# Side-chain swaps in an antibody against ATP synthase subunit delta

The target was subunit delta from Lactobacillales, a part of ATP synthase, the enzyme that couples ion flow across a membrane to making or consuming ATP.

Target sequence: MKLSKYEVGKRYGKAIFELAVENDCLAQTHQELLELKSIFEKMPEIGLLLTDVRLDTTKKQAIVDVLTKDCSNLVKESAQVIFENSRFVEFPYIVDSFTKLYNEEFAILEGTVITAVPLSAQQKAKLEEKILAKFGLKSAELKEIVDPSIIGGVIVEANHQVIDGSLKTQLENIKAKLL

The binder was an antibody Fv with two chains, VH and VL. Residues are numbered sequentially along each chain, not by an antibody scheme.

Starting design: VH: EVQLVQSGAEVKKPGASVKVSCKASGYTITDYAIYWVRQAPGQGLEWIGEIDLELDTINFNEKFKSRATLTVDTSTSTAYLELSSLRSEDTAVYYCARVGRDTYWGQGTLVTVSS VL: DIQMTQSPSSLSASVGDRVTITCKASQNILFALAWFQQKPGKAPKGLIRSADTLESGVPSRFSGSGSGTDFTLTISSLQPEDFATYYCQQYFSFPYTFGQGTKVEIK

The two are predicted to dock like this:
């Protein structure tokens, strides 16, 4: 029974996503898959060639090796499985399915930054860089909320986590300990 | 043994349609792409298109896209090329081929388009 | 469309000669190149795929080489049954295209 391109993409994309979660490399894996997808979009012939029975397996393998030479072992191994199952025609759909799961994990995690005073552009850029690194995001959408009641410091809400570095919370914690 | 057997010669008038059959035996027809290629008298080979049931794709040479239809009847293991709005320059031998590590060709079907 | 240009268009040769036919693609096709032999009144016969891999049952006197845009079919010692027309075909990108053919005739 032949699977549709959507069904193939969903199954392979989910499998790769789960492996990337288990190995704590979601962001790197996503970046590498997106880079590979761009090659297949620019040269869609590659997907057809990798499944073409007239092309020798050794020559197809050489193409796969060149495409993935700079990729992580997880992506190399994933590409090898896709190749061995003749699924590279569906590769863009596989990446799209991975991306959907990636975005579900992190898209609901839009970042909110709560500060006592407005951040400068330089301060925003530095904070975004730290959040990208901490949560493994490729890009961040940070909504700034200025709330003088926190007195000072920064509260970051992203990835269903709250990192509260506000002066208000530090004072409330000291107060709670004196009781 | 892999074998492709095509339907017999056809004589058609301009404006008519022709449907050439290609019966496959010795393998599962859904496992390989089927090419259609034609050869006008004294001329070279011209790729018309392919149908690939494994990939669920049909691809045409743009020259034929508006007039050609490729189908496969899996119950009879038979591929079909239908070419409509025939012109005298469509006079040719039409071949089917199963393409893989080894290539198998039908014997050819002469289609003559004349008034 | 990718144009496939064969050289020469025809040649005359004697039994035992080494024959070389070239095929040039208008753009890089990697190694997605096949060679076919056709005798008058007959269907084509597959010779080579992947630029250099012989199909089953093809005599070892046939060989292919090349990648990218320039490809060569060589018959190391021409036999009487090798007088035919030879076609290259690219299968890198749709529409797949054939070269115009090279007729190998007896001298």
């Amino acid at each position: 029974m032949k699977l549709s391109k959507y069904e193939v993409g969903k199954r392979y994309g989910k499998a790769i996503f789960e492996l990337a979660v288990e190995n704590d490399c979601l962001a790197q894996t996503h970046q590498e898959l997106l880079e590979l997808k761009s090659i297949f979009e620019k040269m869609p012939e590659i997907g057809l060639l990798l499944t073409d029975v007239r092309l020798d397996t050794t020559k197809k393998q050489a193409i796969v090796d060149v495409l993935t030479k700079d990729c992580s072992n997880l992506v190399k191994e994933s590409a090898q499985v896709i190749f061995e199952n003749s699924r590279f025609v569906e590769f863009p759909y596989i990446v799209d399915s991975f991306t959907k799961l990636y975005n579900e994990e992190f898209a609901i995690l839009e970042g909110t930054v709560i500060t006592a005073v407005p951040l400068s552009a330089q301060q925003k850029a530095k904070l975004e860089e730290k959040i990208l690194a901490k949560f493994g995001l490729k890009s961040a959408e940070l909504k700034e909320i200025v709330d003088p009641s926190i007195i000072g410091g920064v509260i970051v809400e992203a990835n269903h986590q709250v990192i509260d570095g506000s002066l208000k919370t530090q004072l409330e914690n000291i107060k709670a300990k004196l009781l | 043994e892999v074998q492709l057997v095509q339907s017999g010669a056809e004589v058609k008038k301009p404006g008519a349609s022709v449907k050439v059959s290609c019966k496959a035996s010795g393998y599962t027809i859904t496992d390989y792409a089927i090419y259609w290629v034609r050869q006008a008298p004294g001329q070279g080979l011209e790729w018309i298109g392919e149908i690939d049931l494994e990939l669920d794709t049909i691809n045409f040479n743009e020259k034929f896209k508006s007039r050609a239809t490729l189908t496969v009847d899996t119950s009879t293991s038979t591929a079909y090329l239908e070419l409509s709005s025939l012109r005298s320059e469509d006079t040719a031998v039409y071949y089917c081929a199963r393409v893989g590590r080894d290539t198998y060709w039908g014997q050819g079907t002469l289609v003559t388009v004349s008034s | 469309d990718i144009q496939m240009t064969q050289s020469p268009s025809s040649l005359s040769a004697s039994v035992g000669d080494r024959v070389t036919i070239t095929c040039k693609a208008s753009q890089n096709i990697l190694f997605a190149l096949a060679w076919f032999q056709q005798k008058p009144g007959k269907a084509p016969k597959g010779l080579i795929r992947s630029a250099d891999t012989l199909e089953s049952g093809v005599p070892s006197r046939f060989s292919g080489s090349g990648s990218g845009t320039d490809f060569t079919l060589t018959i190391s010692s021409l036999q009487p049954e090798d007088f035919a027309t030879y076609y290259c075909q690219q299968y890198f990108s749709f529409p797949y295209t054939f070269g115009q053919g090279t007729k190998v005739e007896i001298k």

The site centred on a target loop, Asp52 to Asp56, with Arg54 in the middle. Helical stretches supplied Glu45, Leu48 and Leu49 before the loop, and Lys59, Ala62 and Ile63 after it. VL made most of the starting contacts, while VH reached target Arg54 and Lys2.

A script chose the swaps, and each mutant was compared with its parent, the best design up to that point. All structures and effects described here came from computation, and none was measured in an experiment.

1. VL Phe92Lys made predicted binding much weaker. In the parent, this CDR-L3 ring lay against target Met43, Glu45 and Leu49. Lysine might seem a natural partner for the glutamate, but the mutant could not be placed reliably on the target. Losing a broad nonpolar surface probably outweighed anything the charge offered.

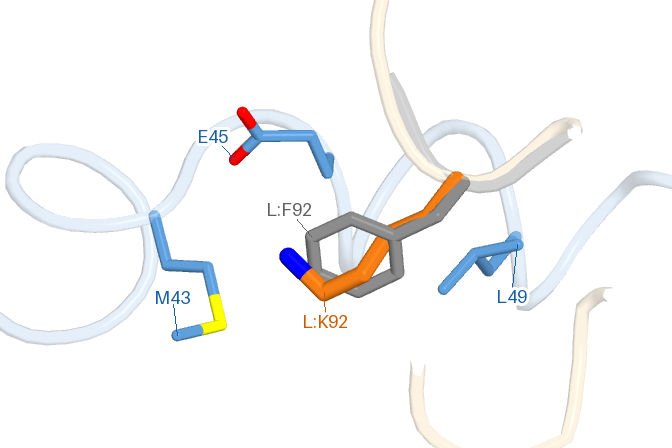
VL Phe92Lys is overlaid on the parent's pose, with the old side chain in gray, the new one in orange, and target Met43, Glu45 and Leu49 in blue. Here and below, any dashes link polar atoms that lie close in one sampled model; the description keeps to bonds found in a majority of the models.

2. With VL Tyr91His, predicted binding was weaker. The CDR-L3 tyrosine had rested on target Asp52 and Arg54 and hydrogen-bonded to the arginine's backbone. The mutant's contacts were uncertain, but histidine's smaller, more polar ring may have covered this part of the loop less well.

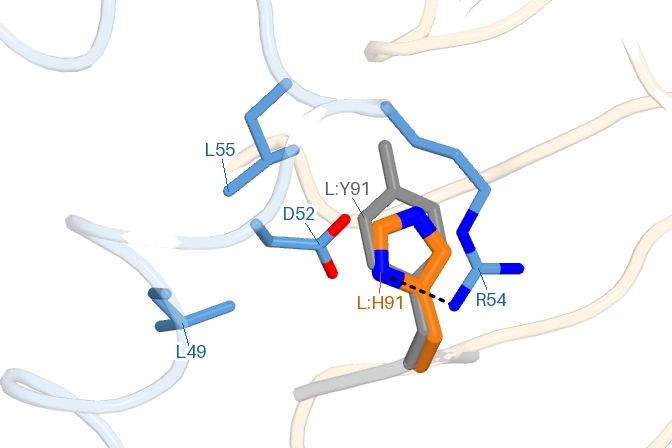
VL Tyr91His is shown with target Leu49, Asp52, Arg54 and Leu55.

3. VH Tyr35His weakened predicted binding. This CDR-H1 tyrosine had both touched target Arg54 and formed a hydrogen bond with it, and no dependable arrangement emerged for its replacement. Histidine is shorter, so it may have been unable to reach the arginine in the same way.

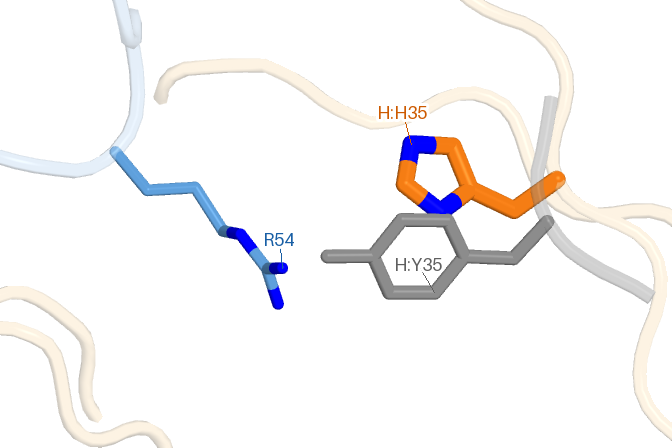
VH Tyr35His appears beside target Arg54.

4. After VL Ser50Tyr, predicted binding was far weaker. The small CDR-L2 serine had nestled against target Leu55 and Asp56, with a hydrogen bond to the Asp56 backbone. So close an approach probably left no room for an aromatic ring, although the mutant's model was too uncertain to confirm a clash.

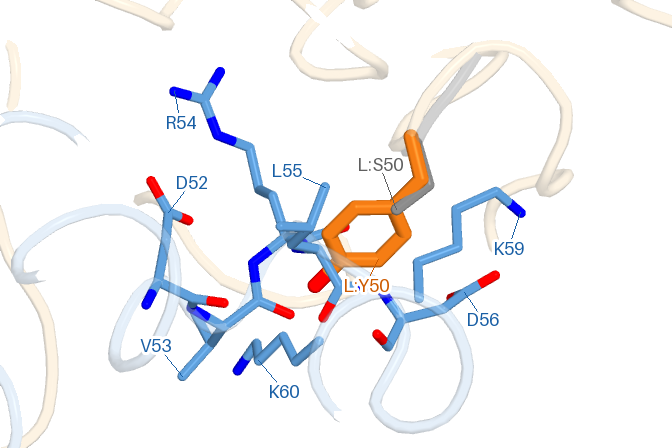
VL Ser50Tyr is overlaid on the parent's pose near target Asp52 through Asp56, Lys59 and Lys60.

5. VL Tyr91Phe strengthened predicted binding, and this mutant became the parent. The ring kept its contacts with target Asp52 and Arg54 and added one with Leu49. The hydrogen bond to the Arg54 backbone disappeared, as did one from VL Gln89 to Arg54. Better nonpolar packing apparently more than repaid those losses. Together with the histidine result, this suggested that a hydrophobic ring mattered more here than a polar group.

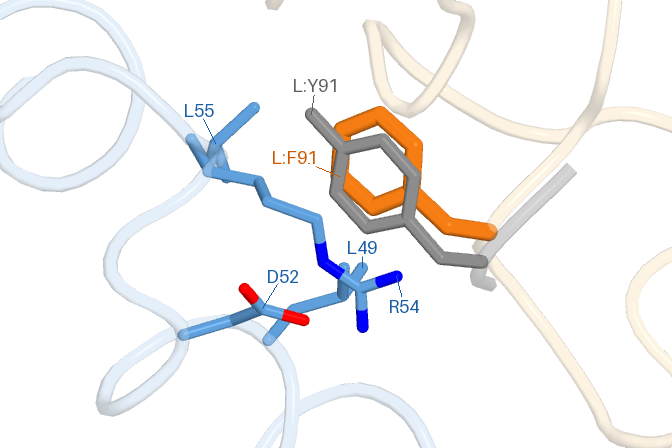
VL Tyr91Phe is drawn among target Leu49, Asp52, Arg54 and Leu55.

6. VL Thr53Ser left predicted binding about the same, so the parent kept its threonine. Serine preserved the hydrogen bond from this CDR-L2 position to target Asp56 but gave up the packing against it. Threonine's extra methyl group therefore seemed to contribute little.

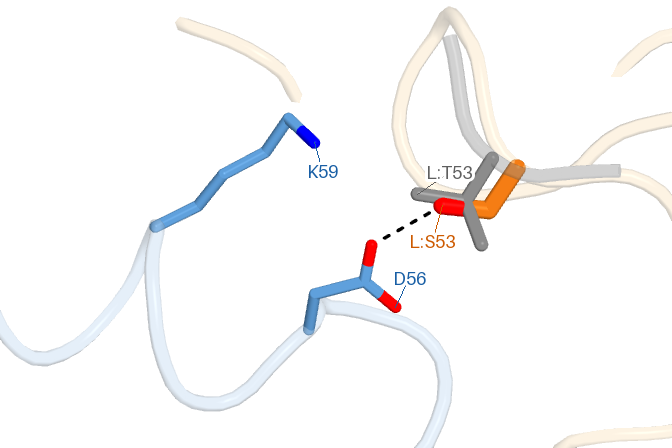
VL Thr53Ser is shown with target Asp56 and Lys59.

7. For VH Gly100Val, predicted binding was much weaker. The CDR-H3 glycine had only grazed target Val53 and Arg54, so there was little direct contact to lose, and the mutant had no trustworthy placement. Valine branches right next to the backbone, and it may have crowded its neighbours or distorted the CDR loop.

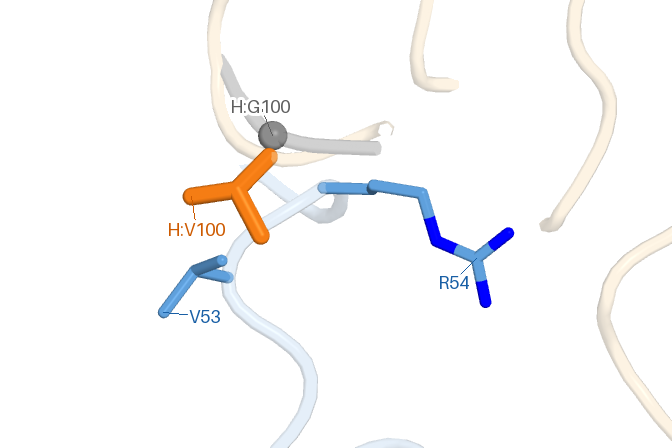
VH Gly100Val appears next to target Val53 and Arg54.

8. VL Ser50Trp greatly weakened predicted binding. Serine's snug fit against target Leu55 and Asp56, including its hydrogen bond to the backbone, gave way to a complex that could not be modelled with confidence. As with tyrosine, the simplest inference was that a large ring did not fit.

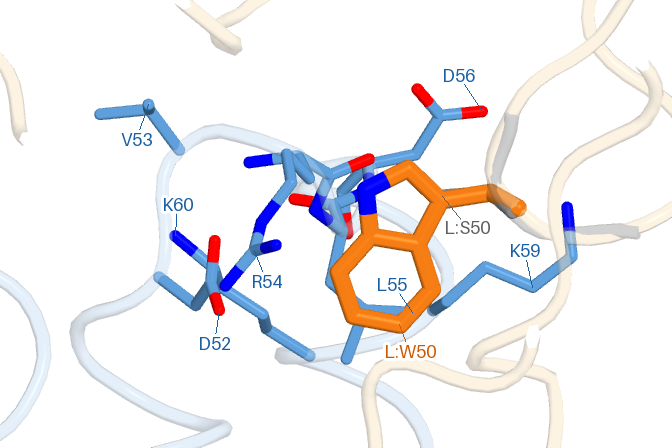
VL Ser50Trp is superimposed on the parent's pose, with target Asp52 through Asp56, Lys59 and Lys60.

9. With VL Phe92Leu, predicted binding became far weaker. In the current parent, the phenylalanine leaned on target Glu45 and Leu49, whereas leucine's position remained unresolved. Since both lysine and leucine had fared badly, this spot appeared to need the size or flat face of the ring as well as its hydrophobicity.

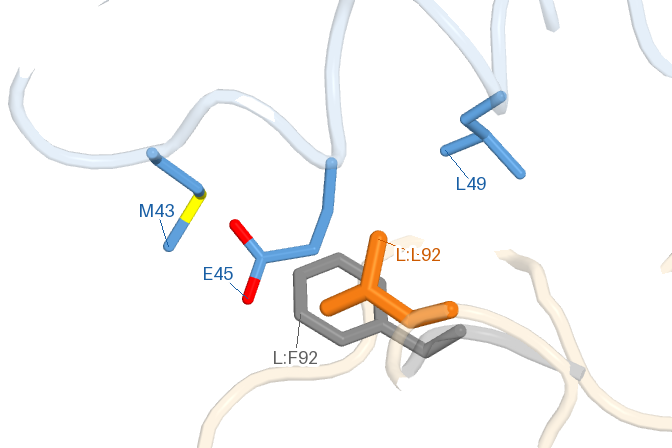
VL Phe92Leu is drawn with target Met43, Glu45 and Leu49.

10. VL Asp52Leu gave much weaker predicted binding. The CDR-L2 aspartate had formed a salt bridge with target Lys59 while sitting near the like charge of target Asp56. A neutral leucine would remove both the attraction and the repulsion. The mutant's geometry was uncertain, but the result suggested that the salt bridge, or at least a polar residue in these charged surroundings, was worth more than the relief.

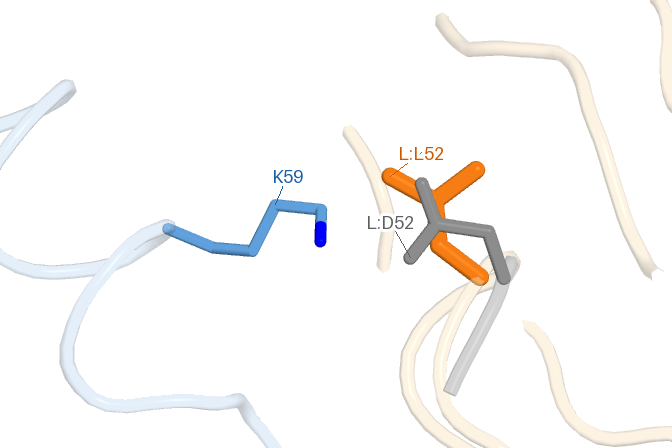
VL Asp52Leu is overlaid on the parent's pose beside target Lys59.

11. Predicted binding with VL Phe91Met was far weaker. Phenylalanine had pressed against target Leu49, Asp52 and Arg54, and no reliable contacts could be assigned to methionine. Its flexible chain, though nonpolar, probably could not replace a rigid face against the arginine. Of the residues tried here, only phenylalanine was both aromatic and entirely nonpolar.

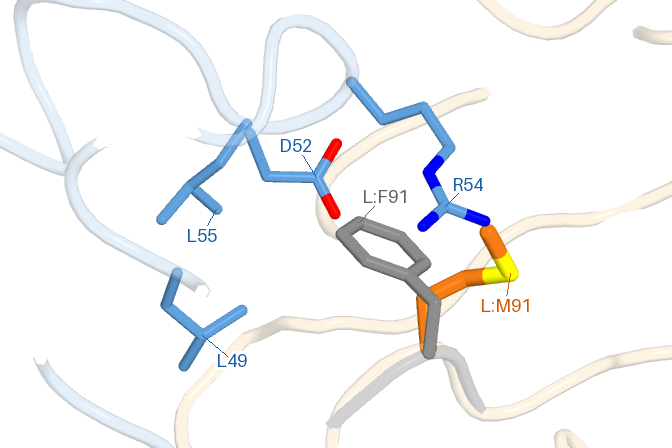
VL Phe91Met is superimposed on the parent's pose among target Leu49, Asp52, Arg54 and Leu55.

12. VH Gly100Ala made no appreciable difference to predicted binding and was not kept. Like glycine, alanine only brushed target Val53 and Arg54. The position seemed able to hold a methyl group, though not valine's branched side chain.

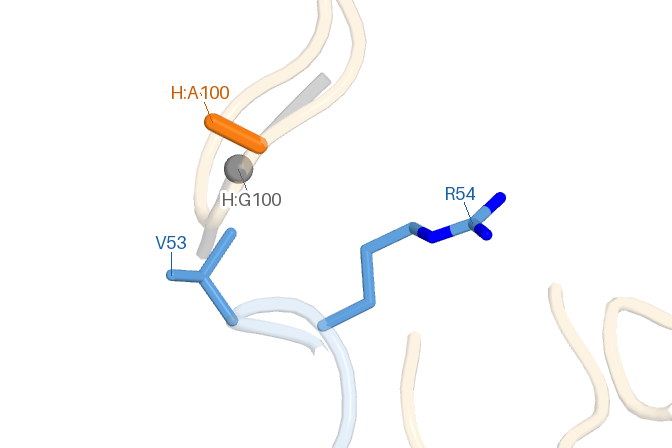
VH Gly100Ala is shown beside target Val53 and Arg54.

13. With VL Phe31Trp, predicted binding was stronger, and the swap joined VL Tyr91Phe in the new parent. The CDR-L1 phenylalanine had lain against target Lys59, and tryptophan kept that contact while extending to Ala62. Nearby, VL Ser50 gained a backbone hydrogen bond to target Lys59. The larger ring plausibly covered more of the helix, where lysine's hydrocarbon stem and alanine's methyl group offered nonpolar surface.

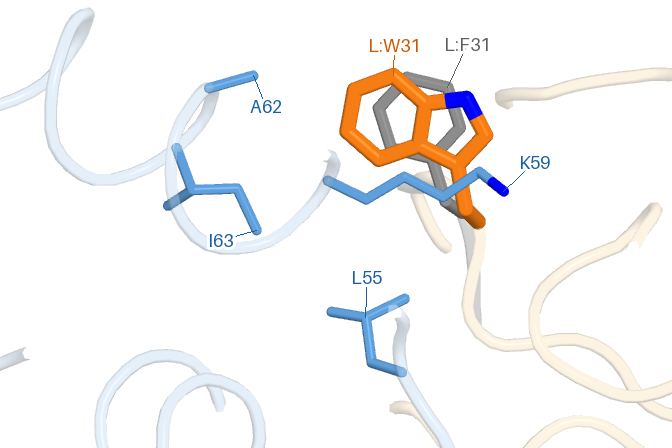
VL Phe31Trp appears with target Leu55, Lys59, Ala62 and Ile63.

14. VH Arg101Ser left predicted binding essentially unchanged, and the parent stayed. At this CDR-H3 position, both residues made only glancing contact with target Val53, suggesting that the long charged side chain did little at the interface. VH Tyr35 picked up packing against target Arg54 without any clear benefit.

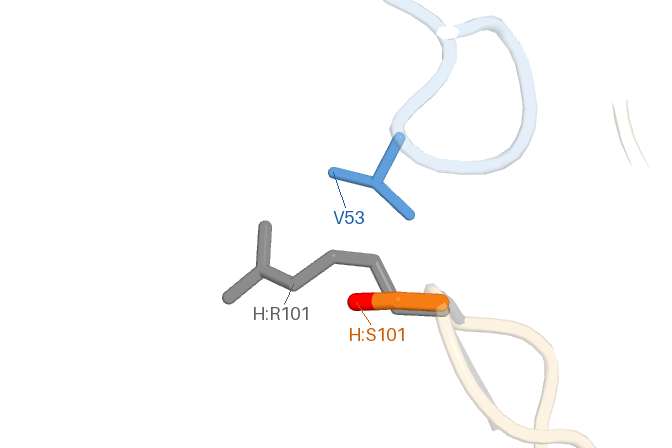
VH Arg101Ser is drawn next to target Val53.

15. VH Gly100Ala, now on the parent carrying VL Trp31, gave about the same predicted binding and was not adopted. Alanine skimmed target Val53 and Arg54 just as glycine had, while VH Tyr35 settled against Arg54. The added methyl group again appeared to be tolerated without helping.

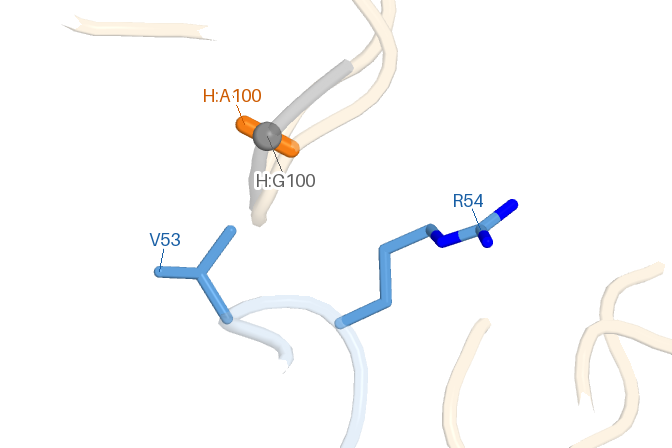
VH Gly100Ala is pictured with target Val53 and Arg54.

The best design was mutant 13, carrying VL Phe31Trp + VL Tyr91Phe with VH unchanged. Its predicted binding was much stronger than that of the starting design, although confidence in the modelled interface was only moderate.

Final design: VH: EVQLVQSGAEVKKPGASVKVSCKASGYTITDYAIYWVRQAPGQGLEWIGEIDLELDTINFNEKFKSRATLTVDTSTSTAYLELSSLRSEDTAVYYCARVGRDTYWGQGTLVTVSS VL: DIQMTQSPSSLSASVGDRVTITCKASQNILWALAWFQQKPGKAPKGLIRSADTLESGVPSRFSGSGSGTDFTLTISSLQPEDFATYYCQQFFSFPYTFGQGTKVEIK

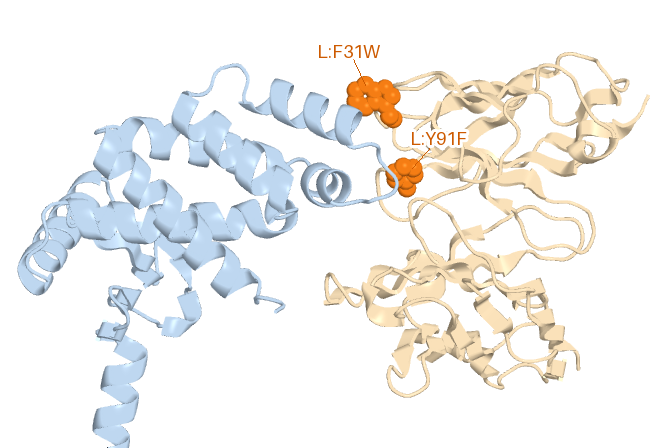
The final complex shows the target in pale blue and the binder in pale orange, with the side chains from VL Phe31Trp + VL Tyr91Phe as orange spheres.

Against this target, the predictions favored an interface carried by VL aromatics: tryptophan at 31 over target Lys59 and Ala62, phenylalanine at 91 against target Leu49, Asp52 and Arg54, and phenylalanine at 92 against target Glu45 and Leu49. In CDR-L2 they favored compact polar residues, with serine at VL 50 close to the target backbone, aspartate at VL 52 paired with target Lys59, and threonine or serine at VL 53 hydrogen-bonded to target Asp56. In VH, tyrosine was preferred to histidine at 35, glycine or alanine suited 100, and either arginine or serine served at 101.

The predictions argued against bulky side chains at VL 50 or VH 100, a nonpolar replacement for VL Asp52, a more polar ring at VL 91, and giving up the ring at VL 91 or 92, even for another hydrophobic side chain.